# Fitting a helical minibinder to a DJ-1 family protein

The site on this DJ-1 family protein from Spirochaetota posed a mixed chemical problem. Tyrosine rings, a proline, a glycine and a leucine offered nonpolar surface, but lysines and an aspartate lay among them. A binder had to cover the greasy parts while accommodating charges of both signs.

Target sequence: MKTAVILFENLEEIEAFTQIDLLRRAGIQVDTYGYKNKKLTGSHKIVFESDFVFKKSSDIHPEDYHALILPGGKGVYDLVDEKPVLEVIQNFKFSEKIIFAICAAPLLLDKADVLDSKSYTCYPGTDLKMKNKLKEKSKTVKNGNIITAEGIGSAIEGALLLIEMLLGKNKKEEIAKQIVYY

Starting binder, 69 residues: GLSPLERYEAAKREYLAAVRRRAEHRARAPGLSPEARRRRDSIDRKLLDEMLARLNELAPAVIAYERAQ

Predicted starting complex, target first:
């Protein structure tokens, strides 16, 4: 079971690292891909390095992965017109992989035209820029292979839902107890 | 004071205005020199920060309005 995480300048650290941490805790291989750079700085000044770098969509092979993970943060707004990023999202969608996007990141799904007619959630107000107007009030929304989460306050719930989709309900409950989620 | 709907609509107007200002800047042709491109990027960064500040004010107004439904 393998997942790919897109890392970028000015991402929301908690959103990104919650997914990485909890997926790895569940025994899932997590490969992190820095957009253009390996060394990156998050929106709250945490400096980190990704496992790999990508500059074009062909640098990430969706057939190697079961899911793509898109953290949020103000850096999302620097990605909305970046073809390499949008194409990665499209490639994962067309390969029928799971896609998780949190906070502002659902805007990237909308820009990549992969939301179709599916409902979603996002950081409140972000939906005003989106073509898709089917934003739900929920902290998390699962619609087929697409999971969206509202923001930092739903990062753990989002990771647990992703673990359930990848490894099943028993593993989700095991991890939830282990991290004292209840 | 303002109702949840009135607060939401005011915050929405301010946010959408900031969105328009940034979009108008980004629609202008970039200059040819590295210095012109740096100035364009600096202005874009400021407009983005202003837009996100309006979004941070809008988010609680959305939540409050939704709860009033």
């Amino acid at each position: 079971m393998k997942t790919a995480v897109i890392l970028f300048e000015n991402l929301e650290e908690i959103e990104a690292f919650t997914q990485i941490d909890l997926l790895r805790r569940a025994g899932i291989q997590v490969d992190t891909y820095g957009y253009k750079n390996k060394k990156l700085t998050g929106s709250h000044k945490i400096v980190f390095e990704s496992d790999f770098v990508f500059k074009k969509s062909s640098d990430i092979h969706p057939e190697d992965y079961h899911a793509l993970i898109l953290p949020g943060g103000k850096g999302v707004y620097d990605l909305v017109d970046e073809k390499p990023v949008l194409e990665v999202i499209q490639n994962f969608k067309f390969s029928e992989k799971i896609i998780f996007a949190i906070c502002a990141a659902p805007l990237l799904l909308d820009k990549a035209d992969v939301l179709d007619s599916k409902s979603y959630t996002c950081y409140p107000g972000t939906d005003l820029k989106m073509k898709n107007k089917l934003k739900e009030k929920s902290k998390t929304v699962k619609n087929g292979n697409i999971i969206t989460a509202e923001g930092i306050g739903s990062a753990i719930e989002g990771a647990l839902l992703l673990i359930e989709m990848l490894l099943g309900k028993n593993k989700k409950e095991e991890i939830a107890k282990q991290i004292v989620y209840y | 004071g303002l109702s949840p709907l009135e607060r939401y609509e005011a915050a929405k107007r301010e946010y959408l205005a900031a969105v328009r200002r940034r979009a108008e800047h980004r629609a202008r042709a970039p200059g040819l020199s590295p210095e012109a491109r740096r100035r364009r990027d600096s202005i874009d960064r400021k407009l983005l920060d202003e837009m996100l500040a309006r979004l941070n004010e809008l988010a609680p107004a959305v939540i409050a309005y939704e709860r009033a439904q």

The binder's first helix met target Leu128 and Lys129, while its second ran from target Lys74, Tyr77 and Asp78 across the Tyr123–Gly125 loop to Lys137. All structures and effects described here were computed, not measured. Each variant carried one binder substitution and was compared with the incumbent, the best design up to that point.

## p.Arg45Asn

Binder Arg45, in the second helix, formed a salt bridge with target Asp78. The model suggested that p.Arg45Asn left affinity lower than before. Asn45 made no stable contact, and the bridge from binder Arg26 to target Asp81 also disappeared. A short, neutral amide probably lacked the reach and charge to serve this acidic patch.

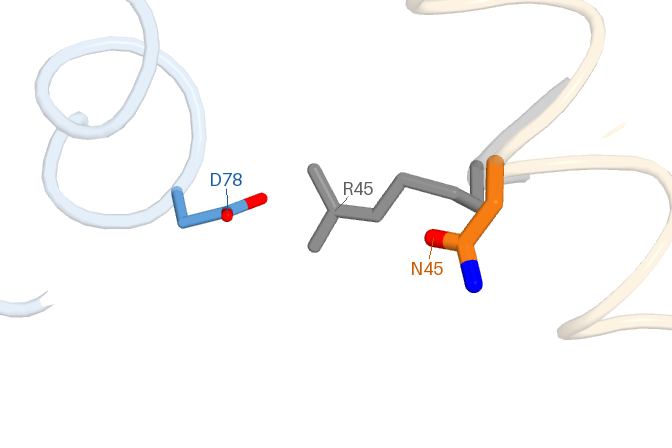
Position 45 in p.Arg45Asn near target Asp78, with the old side chain gray, the new one orange and the target blue. The close-ups each come from a single predicted structure, whose polar contacts are dashed; the text follows the consensus of the predictions, so the two can differ.

## p.Ala59Lys

Further along that helix, binder Ala59 rested against target Tyr123 and Pro124. In this model, p.Ala59Lys appeared to make the binder much worse at binding. No reliable placement emerged, so there were no new contacts to interpret. A long, charged side chain plausibly could not fit where a methyl group had sat.

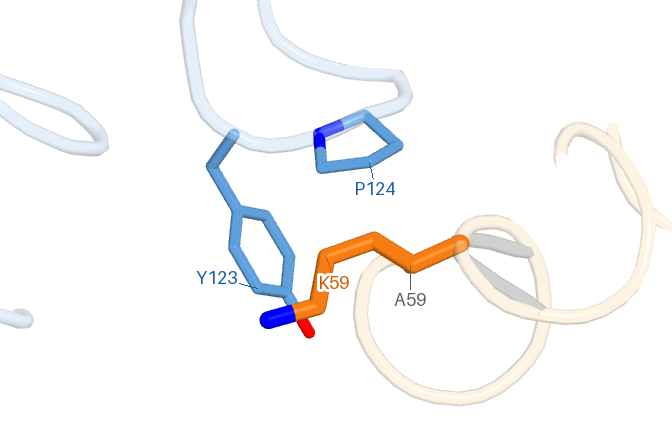
The p.Ala59Lys variant laid onto the earlier design's pose, with target Tyr123 and Pro124.

## p.Val19Pro

Binder Val19, in the first helix, leaned on target Lys129. For p.Val19Pro, predicted binding deteriorated sharply, and the model could not settle on a bound arrangement. Proline lacks the backbone NH needed for helical hydrogen bonding, so it probably distorted the helix facing Lys129.

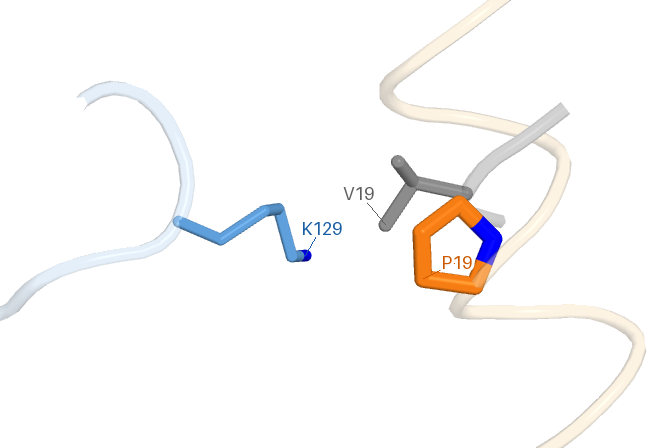
Close-up of p.Val19Pro beside target Lys129.

## p.Val19Asp

The same valine offered target Lys129 only nonpolar contact. With p.Val19Asp in place, the binder was predicted to outperform the incumbent. Asp19 still lay against the lysine and added a salt bridge to it. Lysine has a hydrocarbon stem and a charged tip, and aspartate apparently made use of both. This variant became the incumbent.

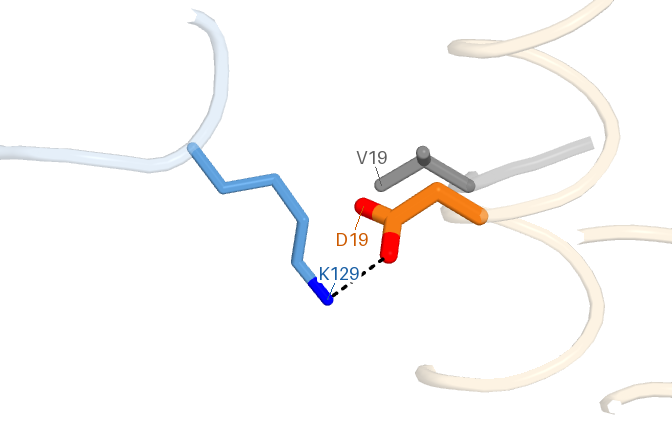
Close-up of p.Val19Asp beside target Lys129.

## p.Leu58Ile

In the incumbent, binder Leu58 of the second helix covered target Gly125. Per the model, binding after p.Leu58Ile moved steeply downward. Ile58 still touched Gly125, but binder Ala59 lost target Tyr123, and binder Val62 and Ile63 came away from target Pro124. Isoleucine branches closer to the backbone than leucine does, and that shape may have pushed the helix off the loop.

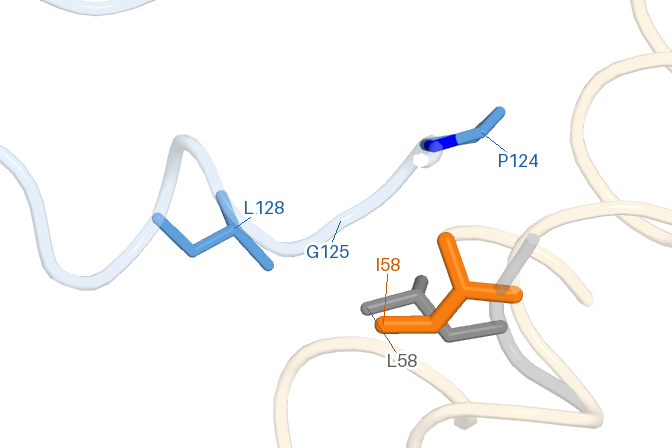
Close-up of p.Leu58Ile with target Pro124, Gly125 and Leu128.

## p.Ala29Pro

Binder Ala29 sat in a loop and had no lasting contact with the target. The model suggested that p.Ala29Pro left affinity about where it was. Pro29 did not engage the target either, and a loop away from the interface presumably had room for its rigid ring. The incumbent stayed.

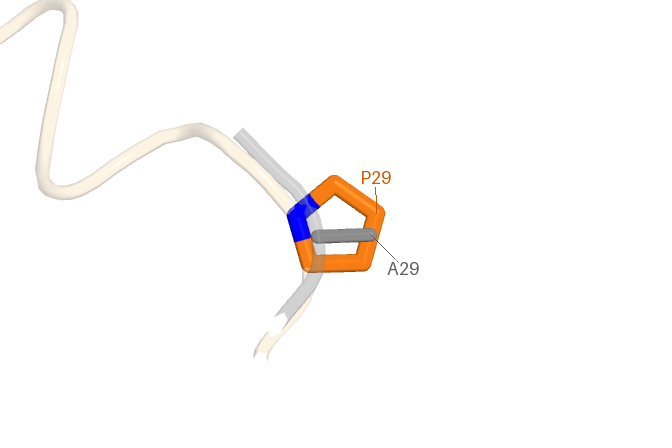
Close-up of p.Ala29Pro, with no target residue near enough to draw.

## p.Glu6Gln

Binder Glu6, early in the first helix, had no regular partner on the target. In this model, p.Glu6Gln appeared to leave binding essentially no better or worse. Gln6 also stayed clear of the target, so the lost charge probably mattered little. The substitution was not kept.

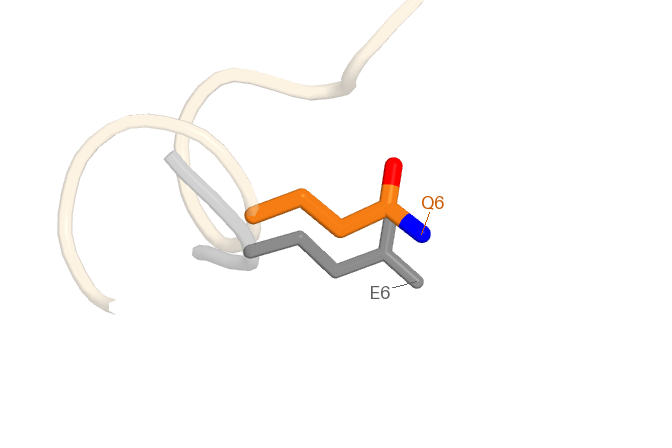
Close-up of p.Glu6Gln, with no target residue within drawing range.

## p.Leu48Glu

Binder Leu48, in the second helix, lay against the ring of target Tyr77. For p.Leu48Glu, computed binding deteriorated relative to the incumbent. Glu48 gave up the ring and sat near target Asp78, although binder Leu55 picked up contact with Tyr77. Repulsion between the carboxylates, together with the lost nonpolar surface, was the likely cost.

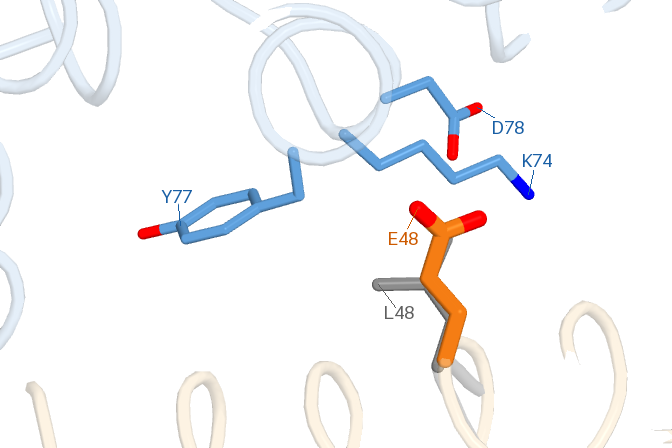
Close-up of p.Leu48Glu with target Lys74, Tyr77 and Asp78.

## p.Tyr15Glu

Binder Tyr15, in the first helix, spread its ring across target Leu128 and Lys129. With p.Tyr15Glu in place, the binder was predicted to underperform the incumbent badly. The model found no trustworthy complex. An acid near a lysine might seem attractive, but this position probably needed a broad nonpolar face to cover the leucine and the lysine's stem.

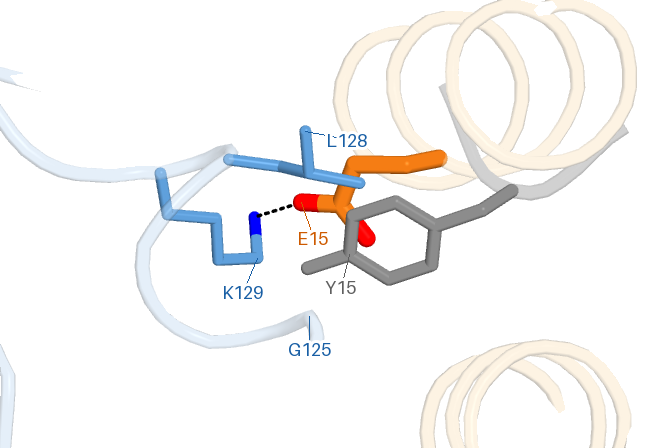
Close-up of p.Tyr15Glu with target Gly125, Leu128 and Lys129.

## p.Ala59Ile

The methyl group of binder Ala59 was tucked against target Tyr123 and Pro124. Per the model, binding after p.Ala59Ile moved far downward. Ile59 kept only Tyr123, binder Leu55 and Asn56 lost their packing and hydrogen bond to that tyrosine, and binder Leu58 left target Gly125. Since an uncharged replacement fared poorly too, bulk looked like the problem it shared with lysine.

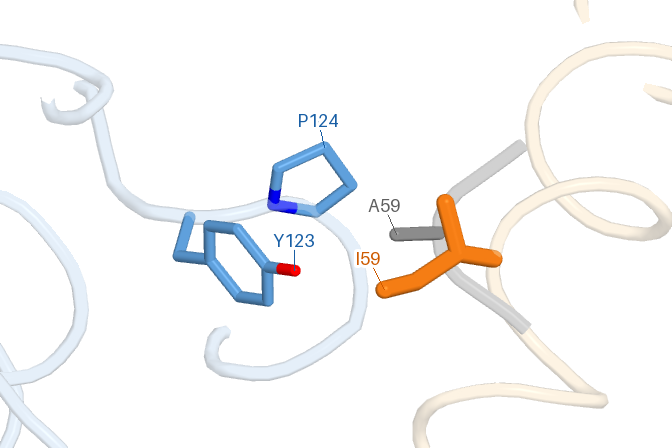
Close-up of p.Ala59Ile against target Tyr123 and Pro124.

## p.Asp19Leu

Binder Asp19 both touched target Lys129 and paired with its charge. The model suggested that p.Asp19Leu lowered affinity. Leu19 kept the packing but could form no salt bridge, and binder Tyr15 slipped off Lys129. With valine and leucine both trailing aspartate, charge pairing seemed to be what distinguished it.

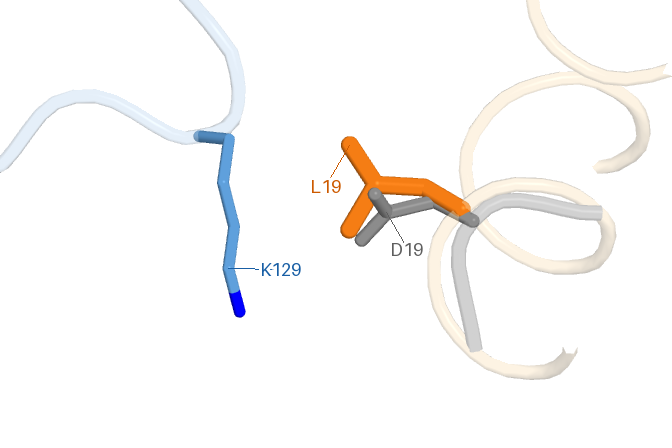
Close-up of p.Asp19Leu beside target Lys129.

## p.Leu55Tyr

Binder Leu55, in the second helix, nestled against target Tyr123 and Gly125. In this model, p.Leu55Tyr appeared to leave the binder far worse at binding. Tyr55 kept those neighbours, reached target Tyr77 and hydrogen-bonded to target Thr126, while binder Leu58 gained target Leu128. However, binder Asn56 lost its hydrogen bond to Tyr123. The larger ring may have shifted the helix, though the contacts alone did not explain so large a drop.

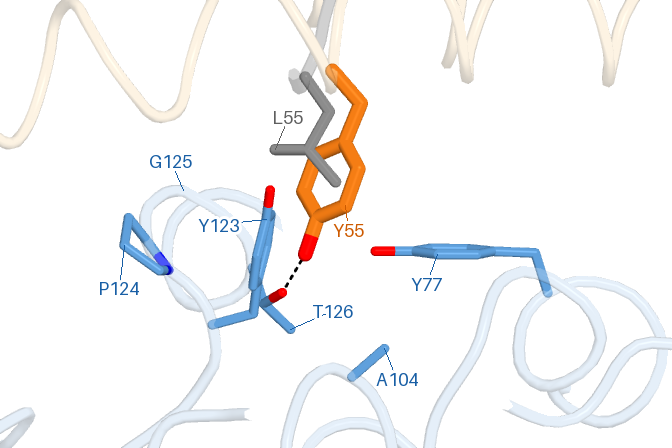
Close-up of p.Leu55Tyr with target Tyr77, Ala104, Tyr123, Pro124, Gly125 and Thr126.

## p.Tyr15Phe

Binder Tyr15 covered target Leu128 and Lys129 with a hydroxyl-bearing ring. For p.Tyr15Phe, predicted binding improved on the incumbent. Phe15 touched the same residues, so the contacts gave no direct explanation. Removing the hydroxyl may have avoided the cost of partly burying a polar group, a reading that also fitted the glutamate result. Phe15 joined Asp19 in the new incumbent.

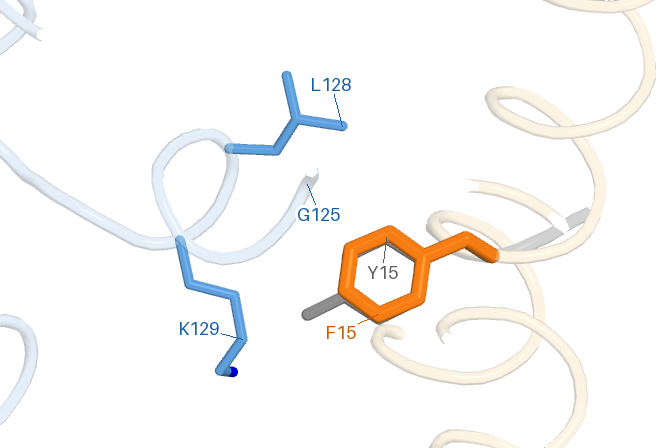
Close-up of p.Tyr15Phe with target Gly125, Leu128 and Lys129.

## p.Leu52Ala

Binder Leu52, in the second helix, pressed on target Lys74 and Tyr77. With p.Leu52Ala in place, the binder was predicted to outperform the incumbent. Ala52 touched only Lys74, and binder Leu48 loosened from Tyr77, but binder Asp49 gained a salt bridge with Lys74. Trimming the leucine probably gave the lysine room to reach that acid. Ala52 was carried forward with Phe15 and Asp19.

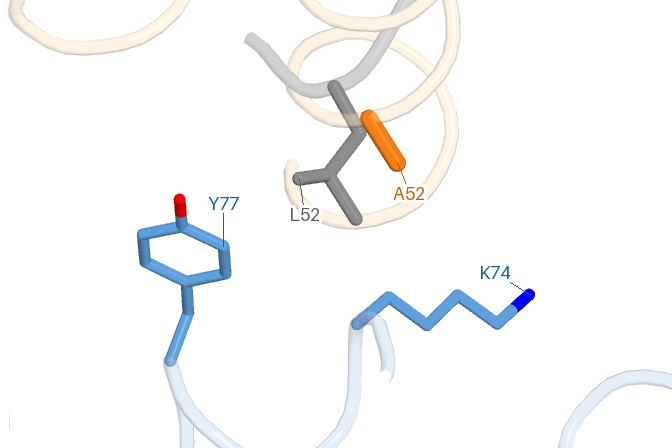
Close-up of p.Leu52Ala with target Lys74 and Tyr77.

## p.Leu48Tyr

Binder Leu48 now only grazed target Lys74, Tyr77 and Asp78. Per the model, binding after p.Leu48Tyr moved sharply downward. Tyr48 packed against all of them and hydrogen-bonded to the backbone of target Lys74 and Gly75, but the bridge from binder Asp49 to Lys74 vanished. The ring may have crowded the lysine, and its new contacts apparently did not compensate.

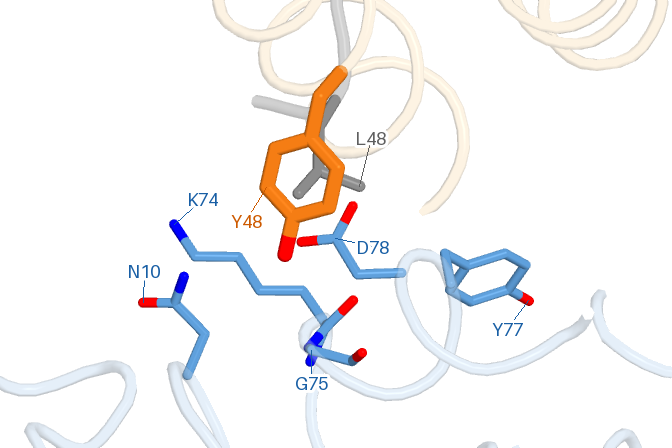
Close-up of p.Leu48Tyr with target Asn10, Lys74, Gly75, Tyr77 and Asp78.

## p.Leu48Glu alongside Ala52

This substitution was tried again, now with binder Leu48 just brushing target Lys74, Tyr77 and Asp78 in the Ala52 background. It is best read alongside the next change at the loop, which came first.

### First, p.Ala59Tyr

Binder Ala59 still sat snugly on target Tyr123 and Pro124. The model suggested that p.Ala59Tyr left affinity far lower than before. Tyr59 touched the same residues, but binder Val62 and Ile63 lost Pro124. Charged, aliphatic and aromatic replacements had all fared badly, suggesting that extra volume propped the helix away from the loop.

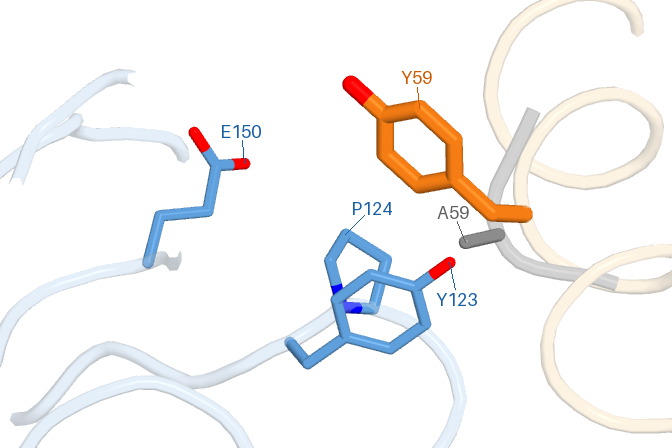
Close-up of p.Ala59Tyr with target Tyr123, Pro124 and Glu150.

### Then, p.Leu48Glu

In this model, replacing the lightly engaged Leu48 with glutamate appeared to make the incumbent much worse at binding. Glu48 again lay near target Asp78, and binder Arg45 lost its bridge to that aspartate. Binder Arg26 paired with Asp78 instead, and binder Arg22 met target Tyr77. The added acid likely disturbed the local charge pairing, even though the leucine had contributed little direct contact.

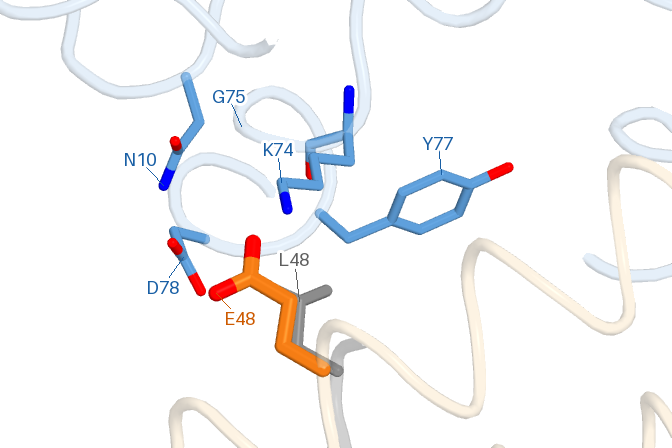
Close-up of p.Leu48Glu with target Asn10, Lys74, Gly75, Tyr77 and Asp78.

## p.Lys12Glu

Binder Lys12, in the first helix, rested on target Leu128. For p.Lys12Glu, computed binding deteriorated relative to the incumbent. Glu12 still touched the leucine, so no lost contact accounted for the result. Its shorter hydrocarbon stem may have covered Leu128 less well, or the charge reversal may have mattered.

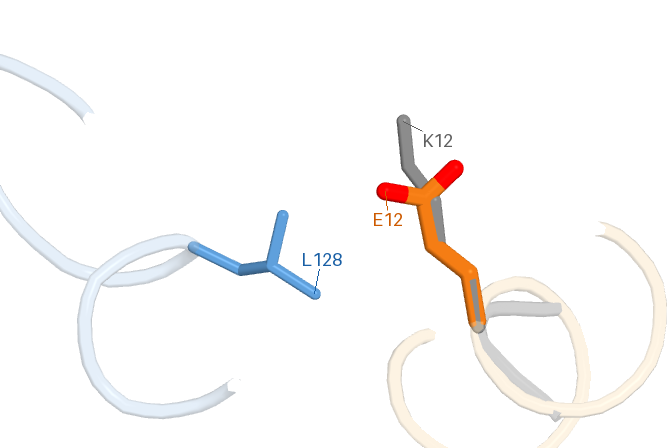
Close-up of p.Lys12Glu beside target Leu128.

## The resulting design

The best design overall was p.Tyr15Phe + p.Val19Asp + p.Leu52Ala. It was predicted to bind far better than the starting binder, with a confidently modelled interface.

Final sequence: GLSPLERYEAAKREFLAADRRRAEHRARAPGLSPEARRRRDSIDRKLLDEMAARLNELAPAVIAYERAQ

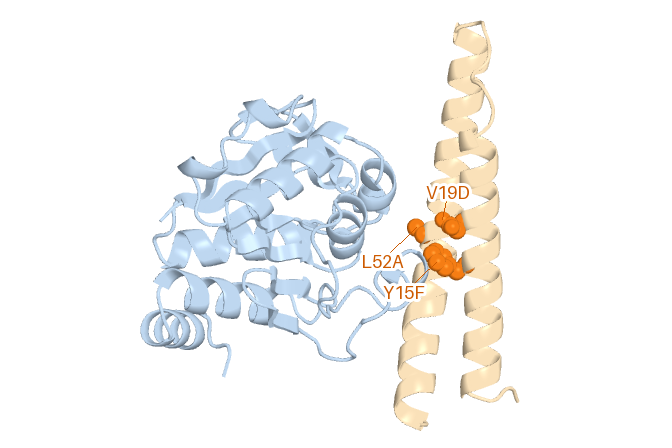
The final complex, with the target pale blue, the binder pale orange and side chains that differ from the start as orange spheres.

## What this target wanted

At target Leu128 and Lys129, the predictions favored a nonpolar ring at binder position 15, an aspartate at 19, and lysine over glutamate at 12. Proline at 19 and an acid at 15 were strongly disfavored.

Along the target's Tyr123–Gly125 loop, they favored a close fit: leucines at binder positions 55 and 58 and a small alanine at 59. Losing the Asn56 hydrogen bond to Tyr123, or the packing of Val62 and Ile63 on Pro124, accompanied large predicted drops.

Around target Lys74, Tyr77 and Asp78, they favored binder Arg45 facing the acid, and an alanine at 52 that apparently let Asp49 reach the lysine. Position 48 did better as leucine than as glutamate or tyrosine. Overall, the predictions favored complementary charges and snug packing, and disfavored added bulk along the second helix even when it made new contacts.